The target was a DUF7698 domain-containing protein from Prevotellaceae.

Target sequence: MEHIEYFDLIHSNPNKRKEVVSEEWTIFDAYESSVSSGSPILNFYKDVNLPEVPKLVDLMQRFGIGEFSLSFTSPTLQYTLWEFCNAGCIITGIREIPELYTDGERTAPIPAITLAIHY

Starting nanobody, numbered sequentially along the chain: QVKLEESGGGLVQAGRSLRLSCAASEHISRNYVMGWFRQAPGKERESVAVIVSADGRTSYADSVKGRFTISRDNAKKTLYLQMNSLKPEDTAVYYCAAYRFFSRDYDSWGQGTQVTVSS

This is the structural model for those sequences.
Amino acid sequence: MEHIEYFDLIHSNPNKRKEVVSEEWTIFDAYESSVSSGSPILNFYKDVNLPEVPKLVDLMQRFGIGEFSLSFTSPTLQYTLWEFCNAGCIITGIREIPELYTDGERTAPIPAITLAIHY
Amino acid sequence: QVKLEESGGGLVQAGRSLRLSCAASEHISRNYVMGWFRQAPGKERESVAVIVSADGRTSYADSVKGRFTISRDNAKKTLYLQMNSLKPEDTAVYYCAAYRFFSRDYDSWGQGTQVTVSS
Repeated sequence: MEHIEYFDLIHSNPNKRKEVVSEEWTIFDAYESSVSSGSPILNFYKDVNLPEVPKLVDLMQRFGIGEFSLSFTSPTLQYTLWEFCNAGCIITGIREIPELYTDGERTAPIPAITLAIHY
Repeated sequence: QVKLEESGGGLVQAGRSLRLSCAASEHISRNYVMGWFRQAPGKERESVAVIVSADGRTSYADSVKGRFTISRDNAKKTLYLQMNSLKPEDTAVYYCAAYRFFSRDYDSWGQGTQVTVSS
């Protein structure tokens, strides 16, 4: 998974952590979870707040993120996908990603929906 | 919550080296970020070095790059800070700290160890 230098500041700078906004935390949490789990791409393991989607896409574009995936299940998943598409993403398929690491042995791979971000 | 205990501080002449150790009370999983922080009298606490447990990626404050090295030994549950070419401005209380993914701040801190660098 590609390294994002901005997130080094969040790891190391307590004052910067206080300045991080909700949408940046959403991407950062997905990034940390993906690194911890050994995911090949940025994967959202947790449900995404629908009103945040346009800002999330804008931020991911600014971070140079070209693709990502969603592995969470939610009653609103199809609306979440719709919002990502309205913000300029394209659904590209389904792939296997590692299950979220939770301080135990990893379980079997899980399915995730893949999306590309248009630049 | 992981308990952390620092050791290895002391009085040392400028230009020499010290190695700090931080013992963890339990195994540090891939979900942790660990770091060394320092606080000089009358100054705010600052990040010195950080290591991401999942992939071993490190980052350093500009003032210590090339002189300090963070490392860890999972079998011994120990985090290290090798401090080379010490300068009087490195004088501070050094703290070991950790946070778990999804945490908004470092929530485990050691009590600190004094490092004093004399001319």

Every structure and binding effect described here was computed, and none was measured.

We begin in the binder's CDR2, with S to E at position 59. The serine only grazed the target's S12. The bottom line was far poorer predicted binding. The variant could not be placed reliably on the target. A longer, negative side chain may have been unwelcome near the target's D8, though so faint an original contact explains little.

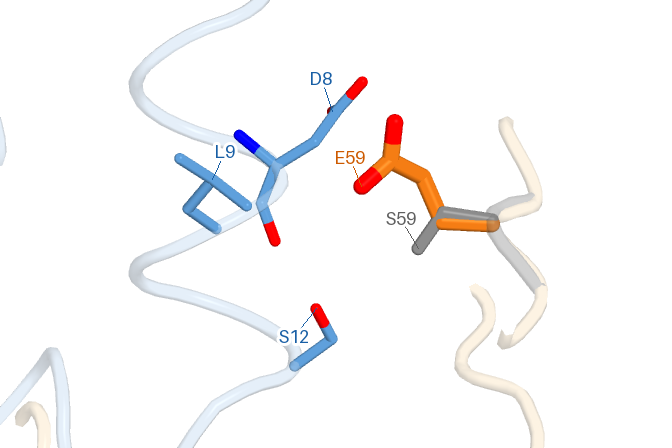
S59E laid onto the earlier design's pose near target D8, L9 and S12, with the old side chain gray, the new one orange and target residues blue. These views use one predicted model apiece and draw its polar contacts as dashes; the text goes by what most predictions agree on, which may be fewer bonds.

The next variant made two substitutions in CDR3, S to L at position 103 and R to L at position 104. Both original residues hydrogen-bonded through their backbones to the target's R17, and the arginine also lay against W25 and formed a salt bridge with D29. The pair was predicted to make the nanobody bind far worse, and no dependable pose emerged. Leucine cannot replace that charge pairing, a plausible cause, but the two changes were not tested apart.

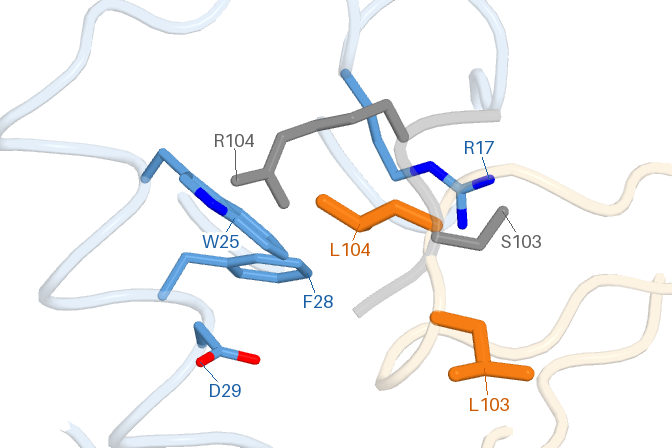
S103L and R104L near target R17, W25, F28 and D29.

Back in CDR2 came S to I at position 53, where the serine had no lasting contact with the target. This was a probable improvement in the predictions, and the variant became the incumbent. The isoleucine made no lasting contact either. Some neighboring CDR2 contacts loosened, while the binder's F102 gained a backbone hydrogen bond to target E32 and its D105 gained a salt bridge to target R17. The benefit was presumably indirect, perhaps through the shape of the loop.

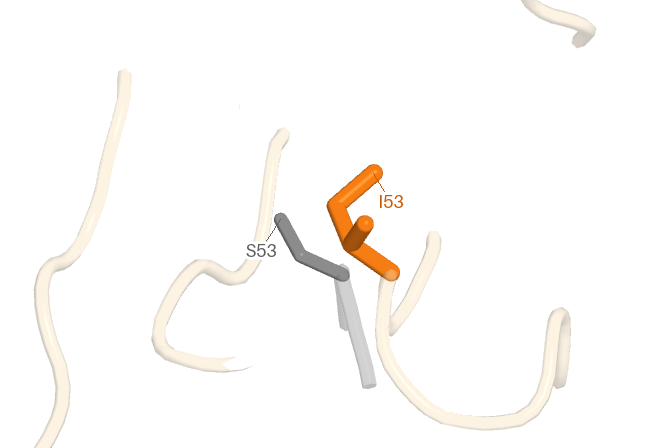
S53I, with no target residue close enough to be drawn.

In CDR1, consider R to G at position 30. The arginine hydrogen-bonded to the target's backbone at V35 and S36 and rested against its Y101. With this substitution, the modelled interaction was severely undermined. Glycine merely brushed target residues 101 to 103, the pose moved, and the binder's S29 and N31 lost hydrogen bonds too. Trading a long side chain for a flexible glycine may have unsettled the whole loop.

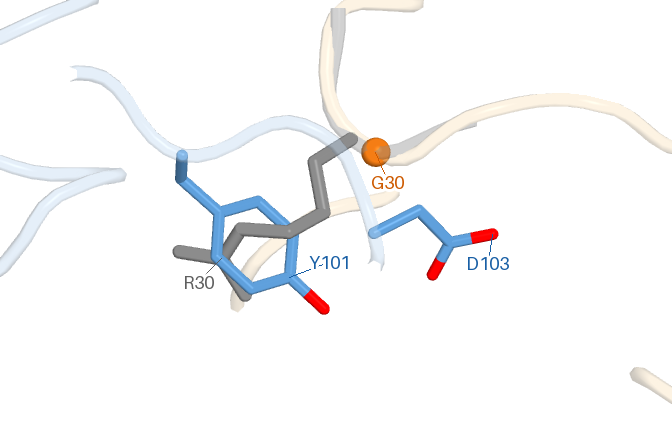
R30G near target Y101 and D103, with the old binder laid onto the new pose.

Then came D to W at position 105, the CDR3 aspartate that paired with the target's R17. The bottom line here was much poorer computed binding. No trustworthy placement was found. The charge pairing was necessarily gone, but the bulk of tryptophan in place of a small polar residue may have mattered as much or more.

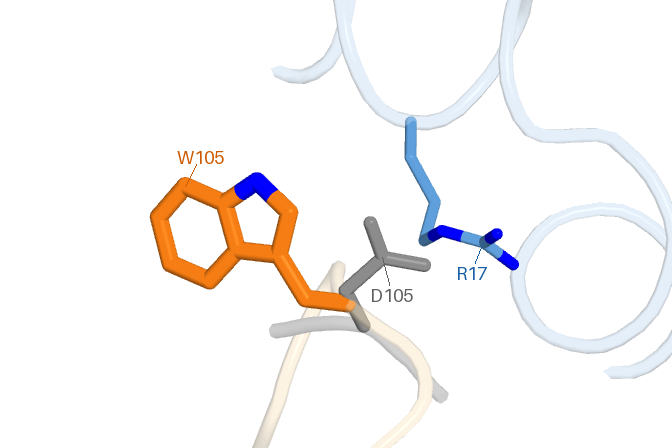
D105W laid onto the earlier design's pose, beside target R17.

Another CDR3 variant combined R to K at position 100 with F to D at position 102. The arginine formed a salt bridge with the target's D103, while the phenylalanine lay against D29 and S33 and hydrogen-bonded through its backbone to E32. Together, the substitutions made for worse predicted binding. Lysine kept the bridge. The new aspartate paired with target K46 but sat near the like charge of D29, and the binder's R104 and D105 lost their salt bridges. Repulsion and the missing ring are the likelier culprits, although neither substitution was isolated.

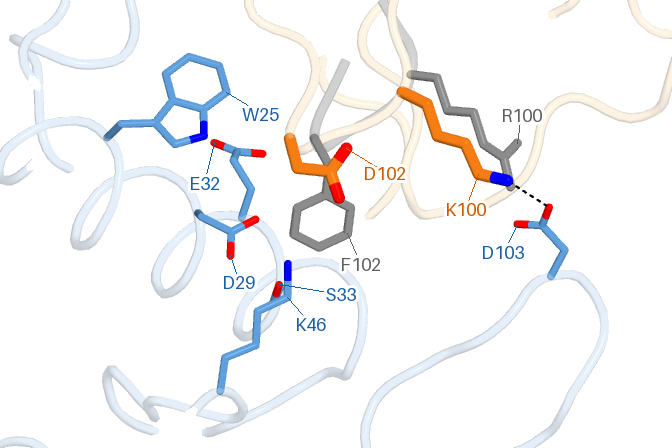
R100K and F102D near target D29, E32, S33, K46 and D103.

At the tip of CDR2 was A to S at position 54, whose methyl group touched the target's V35. The calculation pointed to a probable impairment. Serine settled against target S36 instead, and despite some contacts gained elsewhere, the binder's S29 and N31 lost hydrogen bonds. A hydroxyl may suit the greasy surface of a valine less well than a plain methyl does.

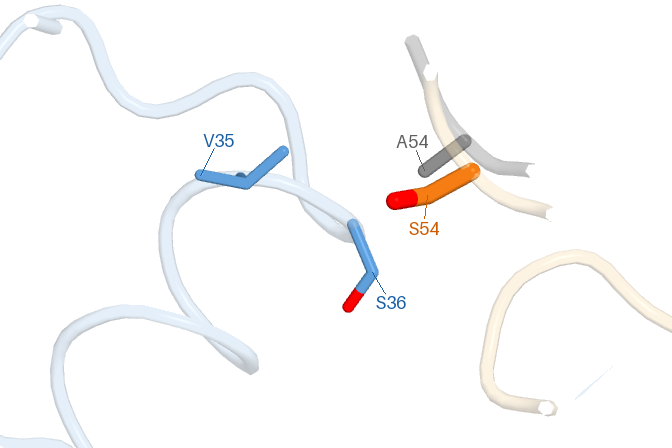
A54S beside target V35 and S36.

Now take N to P at position 31, in CDR1. The asparagine hydrogen-bonded to the target's S36 and D103 and leaned on its Y101. The change badly undermined the predicted interaction, leaving no convincing pose. Proline restricts the backbone and lacks an amide hydrogen, so it may have distorted the loop, apart from any contacts it removed.

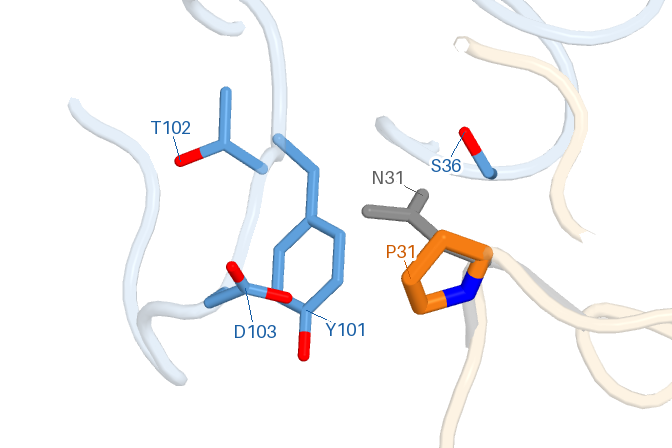
N31P near target S36, Y101, T102 and D103.

Two residues along came V to A at position 33, where the valine pressed against the target's H11. The bottom line was improved binding in the prediction, and this became the incumbent, retaining I53. Alanine had no persistent target contact. The binder's R57 gained a hydrogen bond to the backbone of target M1, and its D105 lost the bridge to R17. A smaller residue may have relieved crowding around H11, but the contacts do not clearly explain the gain.

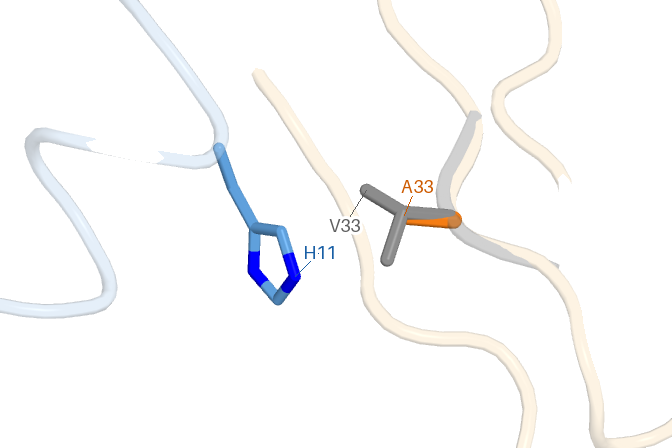
V33A beside target H11.

The following variant joined N to V at position 31 with V to I at position 52, in CDR2. The asparagine hydrogen-bonded to the target's S36 and touched Y101, while the valine only skimmed H11 and V35. The pair was predicted to make the nanobody bind better, and both substitutions were carried into the new incumbent.

Neither new residue did much directly: V31 grazed target S36 and I52 grazed target D8. The binder shifted, however, giving up hydrogen bonds from S29 and R30 and bringing its Y32 against target H11, E32 and V35. That newly seated ring plausibly explains the gain, though we cannot credit either substitution alone. The asparagine's hydrogen bonding was evidently dispensable here, which supports a backbone explanation for the proline result.

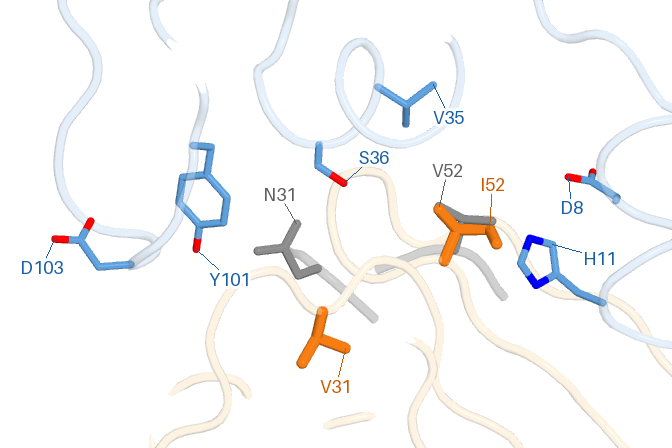
N31V and V52I near target D8, H11, V35, S36, Y101 and D103.

In CDR3 we come to F to Y at position 101. This ring nestled among the target's E32, S33, S36 and L100. The computed verdict was a probable impairment. Tyrosine kept those contacts and even added a hydrogen bond to the backbone of the target's Y101, so the contacts alone do not account for the result. Perhaps burying the hydroxyl cost more than the bond repaid.

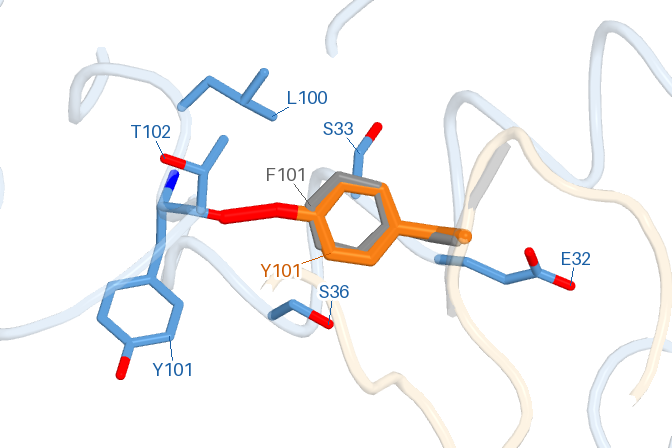
Binder F101Y among target E32, S33, S36, L100 and Y101.

Nearby was Y to D at position 99. The tyrosine lay against the target's H11 and E32 and hydrogen-bonded to the latter. Owing to this substitution, the modelled interaction was greatly weakened, and the variant found no reliable position. Aspartate removed a broad ring and would have put a negative charge near a glutamate, and both effects probably hurt.

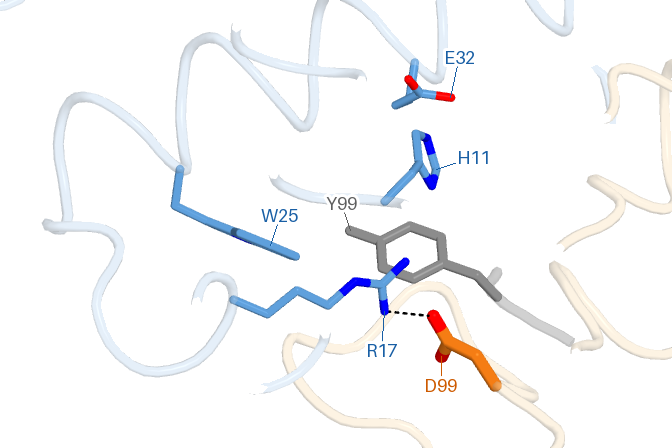
Y99D near target H11, R17, W25 and E32.

Next was F to Y at position 102, whose ring now touched the target's D29, S33, K46 and L100. The bottom line was essentially unchanged predicted binding, so the incumbent stayed. Tyrosine kept these contacts except the one with L100. With charged and polar neighbors, this site seemed to accommodate a hydroxyl as long as the ring remained.

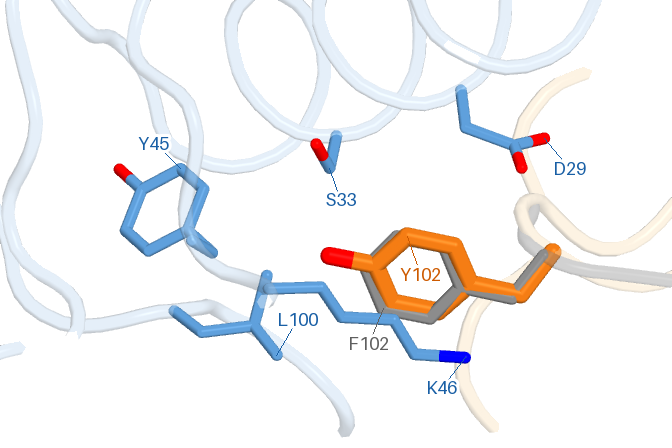
F102Y near target D29, S33, K46 and L100.

Returning to CDR1, we have Y to S at position 32, the ring that spanned the target's H11, E32 and V35. This was expected to make the nanobody bind worse. Serine hydrogen-bonded to target E32, and the binder's A33 and I52 reached H11, but its Y99 lost its own bond to E32 and its A54 left V35. A small polar residue apparently could not make up for the ring's broad coverage.

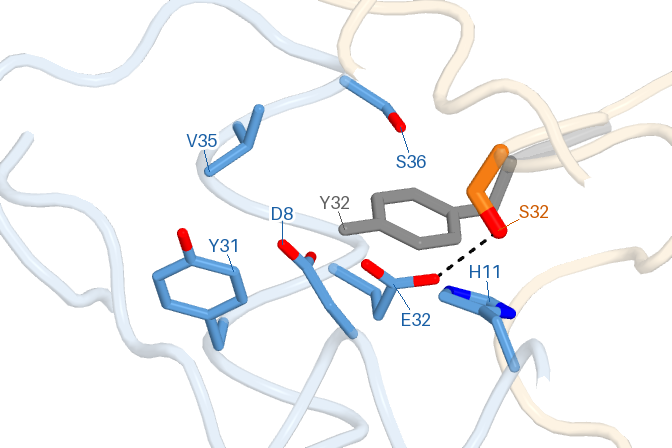
Y32S near target H11, Y31, E32 and V35.

Another pairing was I to Y at position 52 with F to L at position 102. The isoleucine scarcely reached the target's D8, and the phenylalanine contacted D29, S33, K46 and L100. The prediction was a probable impairment. The new tyrosine lay against target D8 and H11, but leucine held only D29 and K46, and the binder's A54 and Y106 lost contact with V35 and R17, respectively. Reduced coverage at 102 or crowding at 52 could have been responsible.

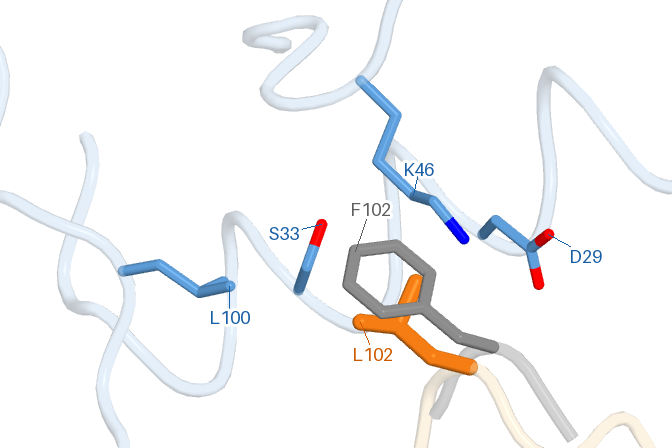
F102L near target D29, S33, K46 and L100.

Then came Y to F at position 32, again the residue resting on the target's H11, E32 and V35. The computed interaction was largely undisturbed, and the incumbent was kept. Phenylalanine preserved those contacts, though the binder's R104 no longer lay as snugly against target D29. Set beside the serine variant, this suggests that the ring mattered and the hydroxyl contributed little.

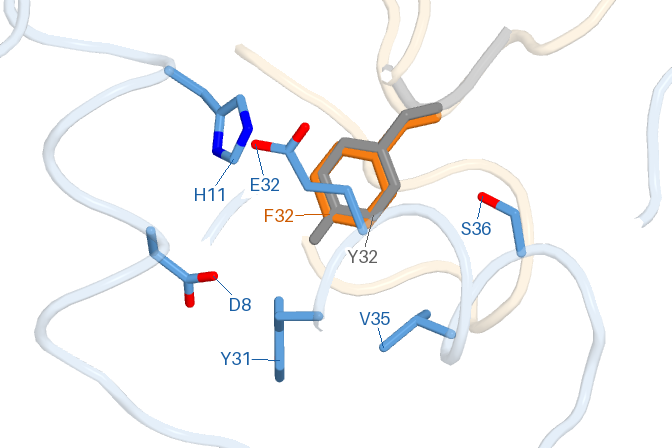
Y32F near target H11, Y31, E32 and V35.

Consider also F to V at position 102, replacing the ring that reached the target's D29, S33, K46 and L100. The bottom line was far poorer modelled binding. Valine touched only D29, while the binder's F101 lost contact with target L100 and its R104 eased away from D29. A short, branched side chain probably could neither span this surface nor support its neighbors.

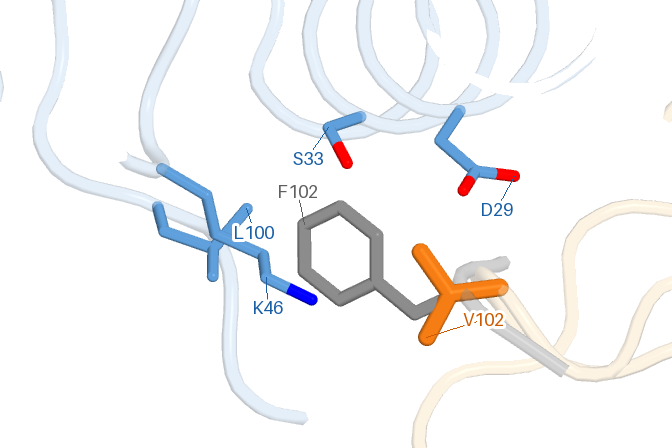
F102V near target D29, S33, K46 and L100.

A further variant combined Y to F at position 32 with Y to L at position 106, in CDR3. The first tyrosine touched the target's H11, E32 and V35, and the second touched H11 and R17. The combination was predicted to make the nanobody bind much worse. The pose changed and both positions lost H11. Despite new backbone hydrogen bonds, the binder's R57 lost its salt bridge to target D8 and its Y99 came away from E32. Since phenylalanine at 32 was neutral alone, the leucine was the likely cause, at least in this combination.

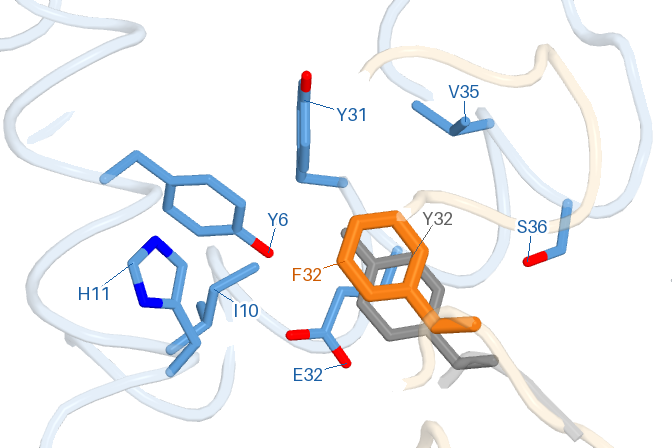
Y32F near target H11, Y31, E32 and V35.

The best design overall therefore carried N to V at position 31, V to A at position 33, V to I at position 52 and S to I at position 53. It was predicted to bind far better than the starting nanobody, with a confidently modelled interface.

Final sequence: QVKLEESGGGLVQAGRSLRLSCAASEHISRVYAMGWFRQAPGKERESVAVIIIADGRTSYADSVKGRFTISRDNAKKTLYLQMNSLKPEDTAVYYCAAYRFFSRDYDSWGQGTQVTVSS

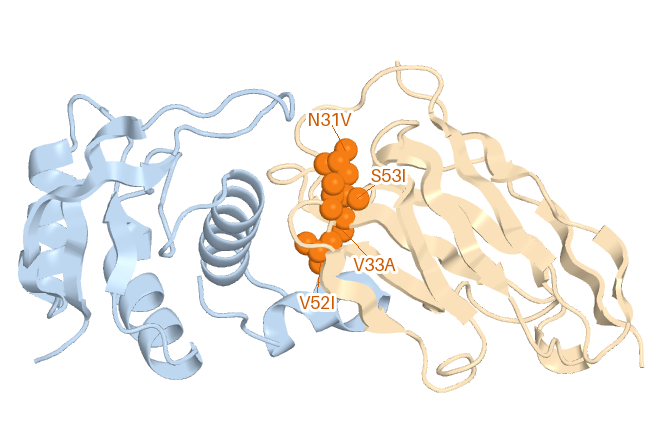
The final complex, with the target pale blue, the binder pale orange and the side chains that differ from the start as orange spheres.

So what did this target want? The predictions favored aromatic rings spread over its helical surface. Binder positions 32, 99 and 106 gathered around target H11, with phenylalanine or tyrosine serving at 32 and tyrosine favored at 99 and 106. Positions 101 and 102 covered the stretch from target D29 to S36 and reached L100, with phenylalanine preferred at 101 and either ring accepted at 102.

Complementary charges flanked those rings: binder R57 with target D8, R104 with D29, and D105 with R17, although R57 was never varied and the D105 bridge came and went. The predictions also favored alanine at 33 and 54. The retained substitutions made little direct contact, and seemed to help by changing how the loops sat.

The predictions argued against acidic residues at 59, 99 and probably 102, glycine at 30, proline at 31, paired leucines at 103 and 104, and tryptophan at 105. Above all, they favored keeping the interface rings at full size, since a new hydrogen bond or salt bridge did not rescue any variant that lost one.